The target is a cysteine dioxygenase family protein from Achromobacter.

Target sequence: MRRELGRVDNWLEWLDEDKRKGEEGTYARHLLHASDDGAFAMMFLVWRPGQFSPVHGHKTWCVYKVLAGELTEEFYACAASGGVRRTGQRARRPGDVTTASAGISQIHRLGNGGEGVAISLHVYGVRAAEISTGVNIVMNELS

Starting binder sequence: MPDDSFSLAEEFADLASAARSAGLDSPEEQRRAIDSFVRDFFAEVLRELPDMDPGDRREIRRRVRKYAR

Structure prediction before any mutation:
Amino acid sequence: MRRELGRVDNWLEWLDEDKRKGEEGTYARHLLHASDDGAFAMMFLVWRPGQFSPVHGHKTWCVYKVLAGELTEEFYACAASGGVRRTGQRARRPGDVTTASAGISQIHRLGNGGEGVAISLHVYGVRAAEISTGVNIVMNELS
Amino acid sequence: MPDDSFSLAEEFADLASAARSAGLDSPEEQRRAIDSFVRDFFAEVLRELPDMDPGDRREIRRRVRKYAR
Repeated sequence: MRRELGRVDNWLEWLDEDKRKGEEGTYARHLLHASDDGAFAMMFLVWRPGQFSPVHGHKTWCVYKVLAGELTEEFYACAASGGVRRTGQRARRPGDVTTASAGISQIHRLGNGGEGVAISLHVYGVRAAEISTGVNIVMNELS
Repeated sequence: MPDDSFSLAEEFADLASAARSAGLDSPEEQRRAIDSFVRDFFAEVLRELPDMDPGDRREIRRRVRKYAR
């Protein structure tokens, strides 16, 4: 019987089962593919409960889709005094696709505020080597 | 910010490794599965995000066309 890998609805099947549990400390990043021409890299991010990114903008365009669990996206805006202020939040559920442009016009903090593991598939418009130097522009939050 | 101390220097063939584990025996079968994965994901992005930044959308359209061949 032929395998089911590569079907459109089966994105998560491309992440080994042992990698779906996440890691201690911070959320896990698993590089999945980097284009030969360096135009983009794709990775799974695995978020245990309580694991959040810093408040950040992005060095490049990016997209992500939630594949399992739920993520909380917190939104921020630049303040006149410098730094950023929280402006709201939204739940991101399996199937949700989201994009952000490069820069600080869209500032957020993404994380798992729920009780189960969440998994998302991300694409960043960078070479794989550039991911190790960061894809985010970290911001200072103001109250 | 994600912790950038994670090493990405190791060989990254996770899609190829997954394809081999699924029983794809030839490099050409593995390549087609990888190309299909990438193409289908970008096609979904274009379908779900019609109002994304035009420059970013144009780049993604170019990638989808490359993988549709």

All structures and outcomes here come from a prediction model and may not reflect real binding.

Step 1 makes two substitutions in the binder: L15Q in helix 1, where leucine rests on target W14, L32 and H33, and F42I in helix 2, where phenylalanine meets target F40 and V123. With both in place, predicted binding is far weaker than for the starting design, which remains the current lead. The model cannot place the variant reliably. Losing nonpolar surface at two sites may be responsible, though their effects cannot be separated.

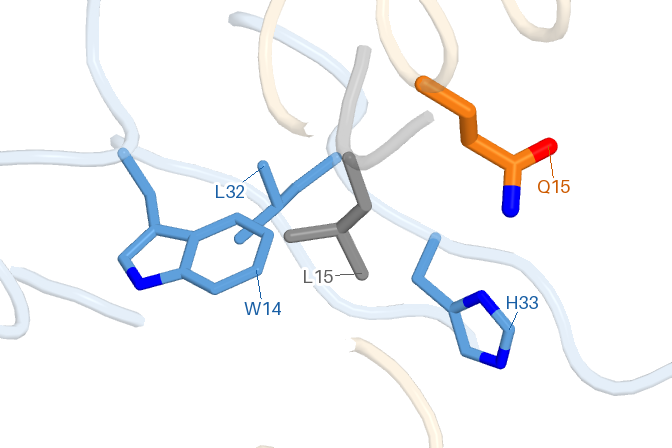
L15Q, laid onto the earlier pose beside target W14, L32 and H33, with the old side chain gray, the new one orange and target residues blue. Each close-up shows one of several predicted models, with close polar atoms joined by dashes; some don't hold up in repeat predictions, and the text doesn't count them.

Step 2 tries L49H in a binder loop, where leucine lies against target V97, T98 and T99. The prediction is a regression from the current lead. Histidine keeps all three neighbors and adds a hydrogen bond to the backbone of target V97, but partly burying a polar ring may cost more than that bond returns.

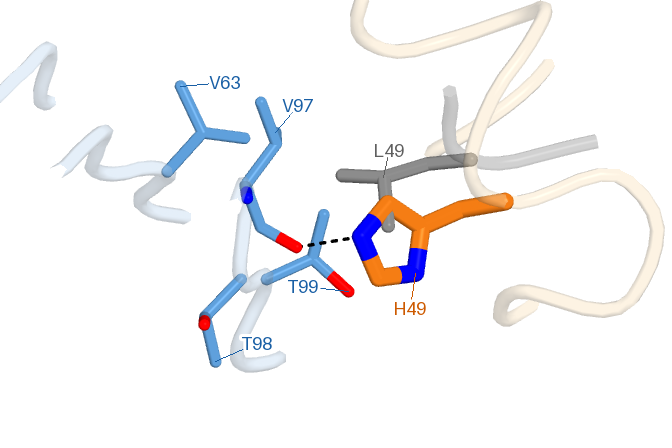
L49H with target V63, V97, T98 and T99.

Step 3 pairs S17R and A22L in helix 1. The serine has no steady contact, and the alanine touches target L5. The modelled interaction gains strength over the current lead, and both substitutions carry forward. In a shifted pose, R17 forms a salt bridge with target D16, although it also sits near the like-charged K19, while L22 packs against target E13 and W14. Either the charge pair or the larger nonpolar surface could account for the gain.

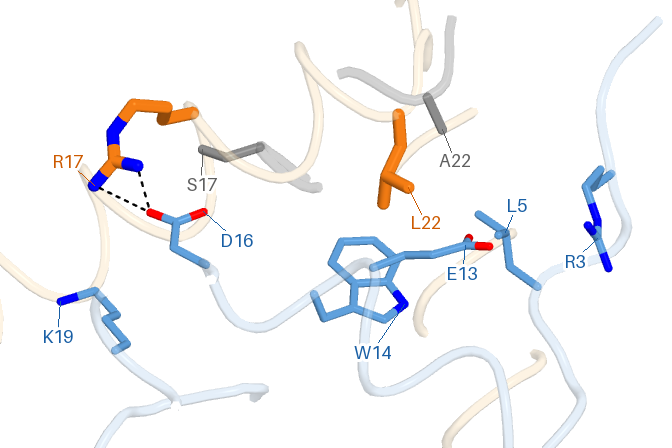
A22L and S17R with target R3, L5, E13, W14, D16 and K19.

Step 4 introduces G23S in the loop after helix 1, where glycine only grazes target R2. With serine in place, predicted binding is far weaker than for the current lead. S23 finds no lasting partner, and neighboring binder L24 loses target W14. The turn may need a backbone shape that glycine adopts most easily.

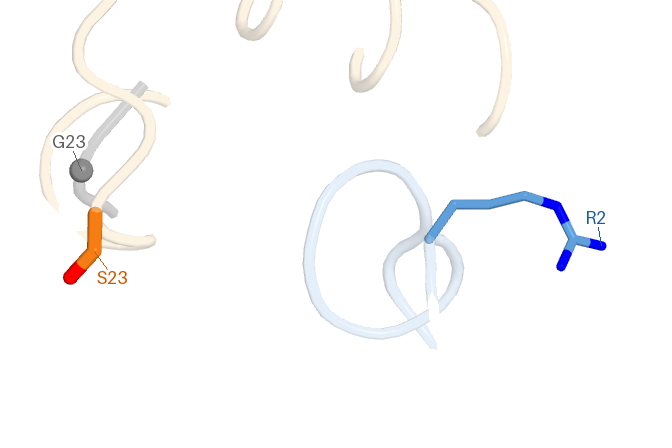
G23S with target R2.

Step 5 makes A18Q in helix 1, where alanine sits against target W14. This is a predicted improvement and becomes the current lead. Glutamine keeps W14, reaches target D16 and hydrogen-bonds to the backbone of target E13. That added reach probably explains the gain, which comes even as binder R17 loses its salt bridge.

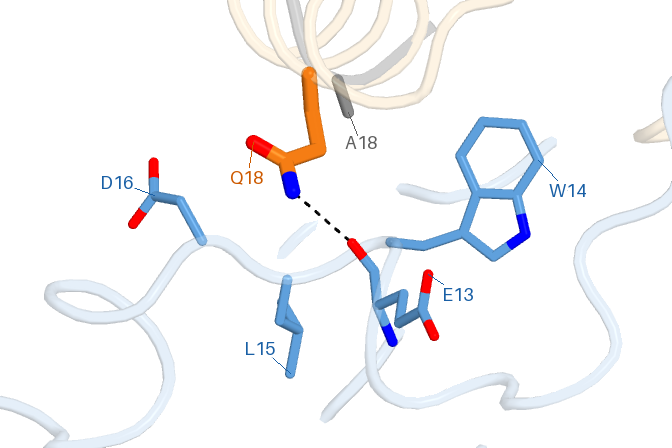
A18Q with target E13, W14, L15 and D16.

Step 6 combines L8R in helix 1 with F41I in helix 2. The leucine touches target A128, and the phenylalanine lies among target W11, M42, V63, L121 and V123. The computed interaction loses strength against the current lead. The pose moves, R8 only brushes target D36, and I41 no longer reaches target V63 or V123. Isoleucine may underfill this hydrophobic site, though the arginine could also be responsible.

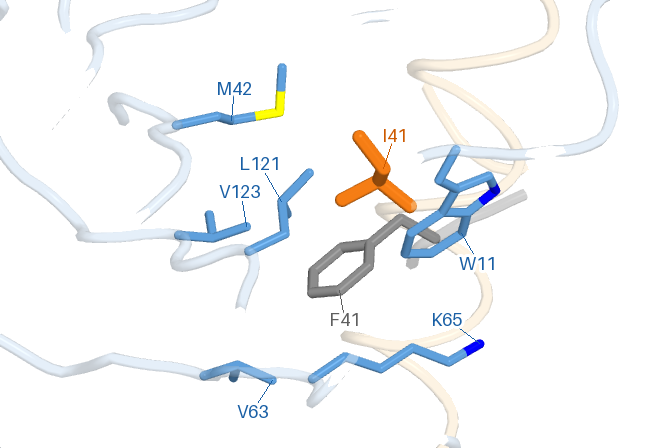
F41I with target W11, M42, V63, K65, L121 and V123.

Step 7 replaces two phenylalanines through F6N and F37Q. Binder F6 touches target R29 and I131, while F37, in helix 2, contacts target W11, W14, L32 and L121. With both substitutions, predicted binding is stronger than for the current lead, and both are kept. N6 makes no steady contact. Q37 packs against target V8 and W11 and hydrogen-bonds to W14 and the V8 backbone. An amide plausibly suits these polar groups at the edge of a hydrophobic patch, but its share of the gain is not isolated.

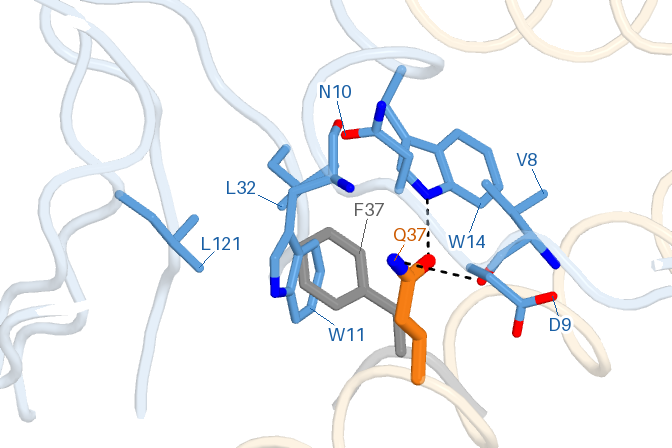
F37Q with target V8, D9, N10, W11, W14, L32 and L121.

Step 8 joins E11V to L49H. Binder E11, in helix 1, lies against target L31 and hydrogen-bonds to its backbone, while L49 covers target V97 to T99. The model gives a large regression from the current lead. V11 keeps the packing but cannot make the side-chain hydrogen bond. H49 again bonds to the target V97 backbone, now without touching T98. Histidine alone was unfavorable in step 2, and the lost bond may add to that cost.

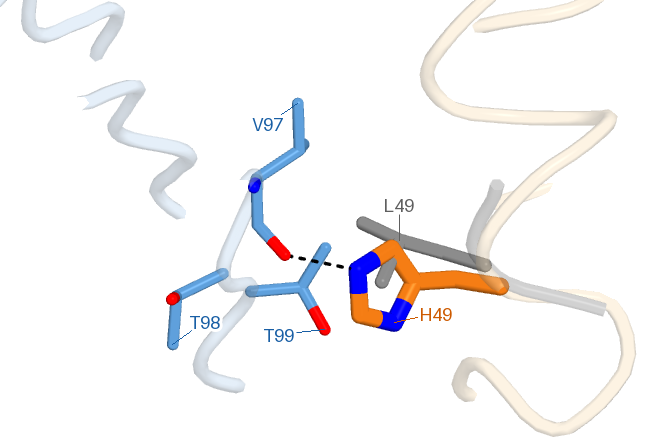
L49H with target V97, T98 and T99.

Step 9 tests S36R in helix 2 and I60F in helix 3. The serine hydrogen-bonds to target R7, and the isoleucine rests on target W61. The variant roughly keeps the predicted strength of the current lead and is not adopted. R36 gains a salt bridge to target D9 and a bond to the V8 backbone, but sits near positively charged R7. F60 extends to target V63 and T99, while binder L49 loses target V97 and T98. These gains and losses may cancel.

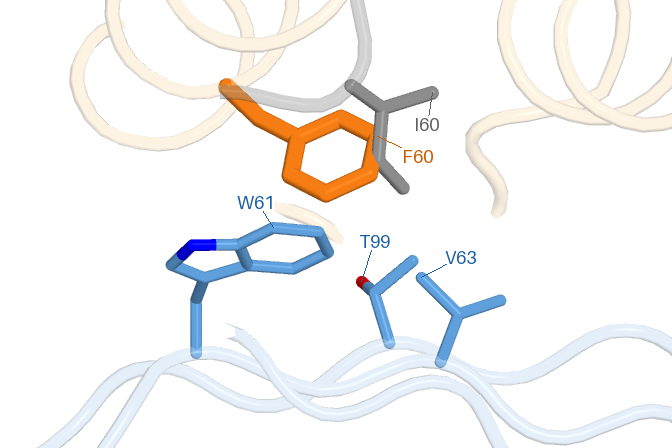
I60F with target W61, V63 and T99, the old binder laid onto the new pose.

Step 10 makes L8V and E11M. Binder L8 spans target A128 and A129, and E11 holds the backbone of target L31. With these in place, predicted binding is weaker than for the current lead. The shorter V8 reaches only A128, and M11 touches L31 without the hydrogen bond. Either loss could loosen this end of helix 1.

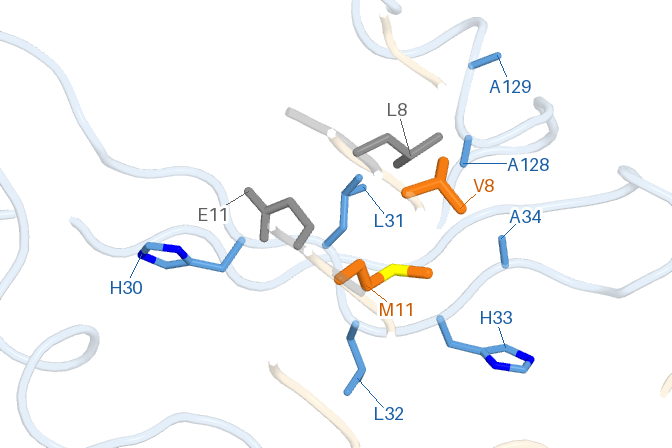
E11M and L8V with target H30 to A34, A128 and A129.

Step 11 pairs E11V with F12A, changing two binder residues that both contact target L31. The computed result is a regression from the current lead. V11 again packs without the hydrogen bond, and A12 has no stable contact, so helix 1 probably has less hold on this target strand.

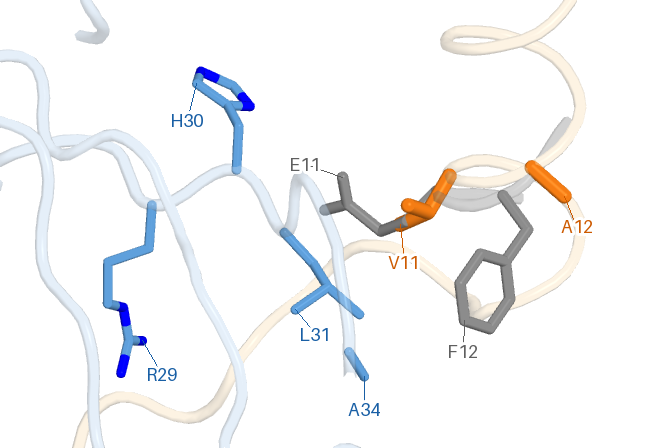
E11V and F12A with target R29, H30, L31 and A34.

Step 12 combines L8M, at the contact with target A128 and A129, and G23Y, at a loop glycine with no steady partner. The modelled interaction loses a great deal of strength against the current lead. The binder shifts, bringing M8 to target M139 and Y23 to target H33, while binder E11 and F12 both leave target L31. Together with step 4, this suggests that the loop depends on glycine, although methionine may contribute.

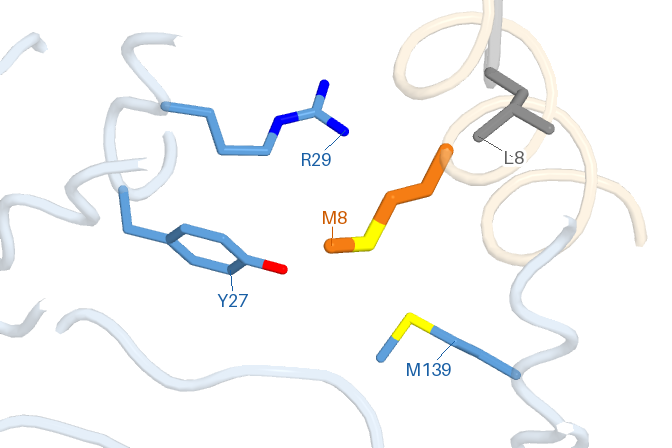
L8M with target Y27, R29 and M139, the old binder laid onto the new pose.

Step 13 makes V38W and D40Y in helix 2. The valine fits against target H33, F40 and M42, and the aspartate forms a salt bridge with target R7. With both in place, predicted binding is far weaker than for the current lead. No dependable pose emerges. Tryptophan may be too bulky for the valine's space, and tyrosine removes the charge that paired with the arginine.

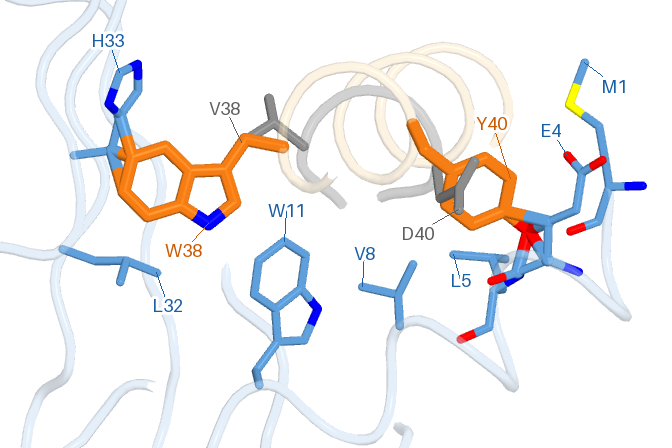
V38W and D40Y with target M1, E4, L5, V8, W11, L32 and H33.

Step 14 tries E11F and I34S. The glutamate bonds to the target L31 backbone, and the isoleucine, in helix 2, lies against target W14, L32 and H33. The prediction is a large regression from the current lead, again with an uncertain pose. Giving up both a hydrogen-bonding group and a central hydrophobic side chain is a plausible cause.

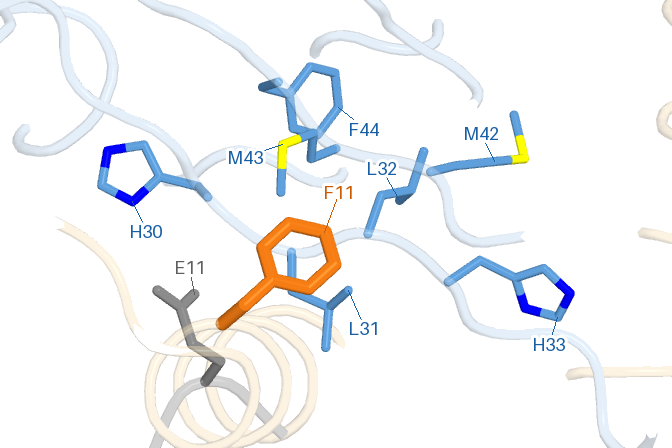
E11F, laid onto the earlier pose, with target H30 to H33 and M42 to F44.

Step 15 combines L8R and Q37D. The leucine touches target A128 and A129, and the glutamine bonds to target W14 and the V8 backbone. The computed interaction loses much of the current lead's strength. In a shifted pose, R8 has no steady partner, and D37 keeps target W11 and W14 but loses V8. Aspartate is shorter and cannot donate a hydrogen bond as the amide does, which may compound the lost leucine packing.

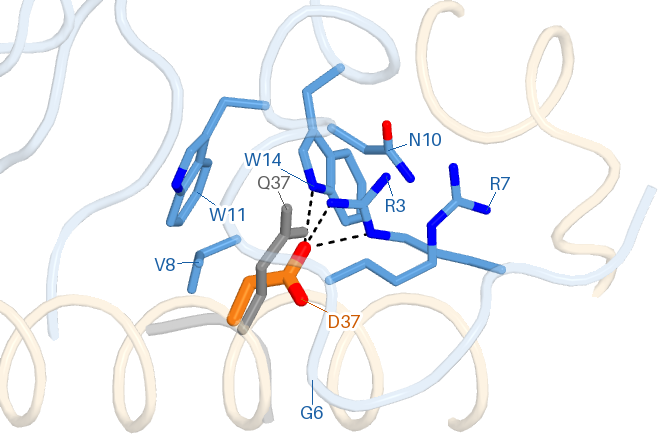
Q37D with target R3, G6, R7, V8, N10, W11 and W14.

Step 16 makes F12R, at a contact with target L31, and Q37F, which replaces the glutamine bonded to target V8 and W14. With this pair, predicted binding is weaker than for the current lead. R12 scarcely reaches target A34. The restored F37 packs widely, against target W11, W14, L32, M42, F44 and L121, but makes neither hydrogen bond. This fits a preference for glutamine, though losing binder F12 could equally explain it.

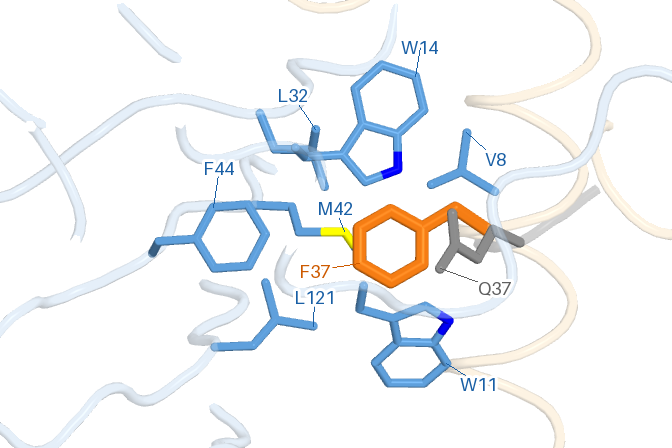
Q37F with target V8, W11, W14, L32, M42, F44 and L121.

Step 17 tests S36R alone, replacing the serine that hydrogen-bonds to target R7. The model shows essentially no change from the current lead, which stays. R36 lies along target R7, where packing may offset the repulsion between like charges. Comparison with step 9 suggests that I60F also has little net effect.

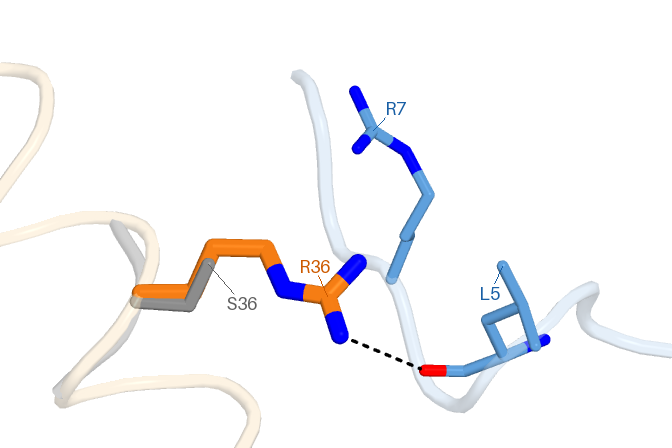
S36R with target L5 and R7.

The best design overall is the lead from step 7, carrying F6N, S17R, A18Q, A22L and F37Q. Its modelled interface is confident, and its predicted binding is far stronger than that of the starting design.

Final binder sequence: MPDDSNSLAEEFADLARQARSLGLDSPEEQRRAIDSQVRDFFAEVLRELPDMDPGDRREIRRRVRKYAR

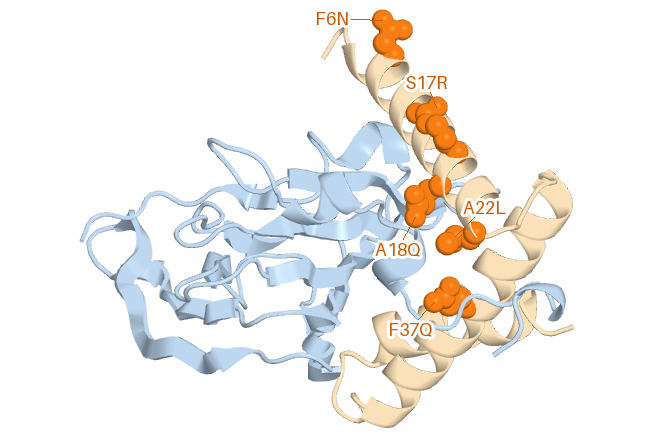
The whole final complex, with the target pale blue, the binder pale orange and side chains that differ from the start as orange spheres.

The predictions favor a hydrophobic center on helix 2: binder I34 against target W14 and L32, a compact V38 beside target H33 and M42, and aromatic F41 and F42 covering target W11, V63, V123 and F40. On helix 1, they favor nonpolar side chains at 8, 12, 15 and 22, facing target A128, L31, L32 and E13 respectively. Most of these preferences rest on paired substitutions, so individual contributions remain uncertain.

Around that center, the model favors polar side chains that reach the target backbone: binder Q18 to target E13, which has the clearest support, Q37 to target V8, and E11 to target L31. The best design also pairs binder D40, E44, R63 and K66 with opposite charges on target R7, K65 and D37.

In the loops, the predictions favor keeping G23 and L49, since even single substitutions there are unfavorable. They also argue against shrinking the central hydrophobic residues, crowding position 38 or placing arginine at 8 or 12. Positions 36 and 60 appear tolerant, but their extra contacts bring no predicted gain in binding.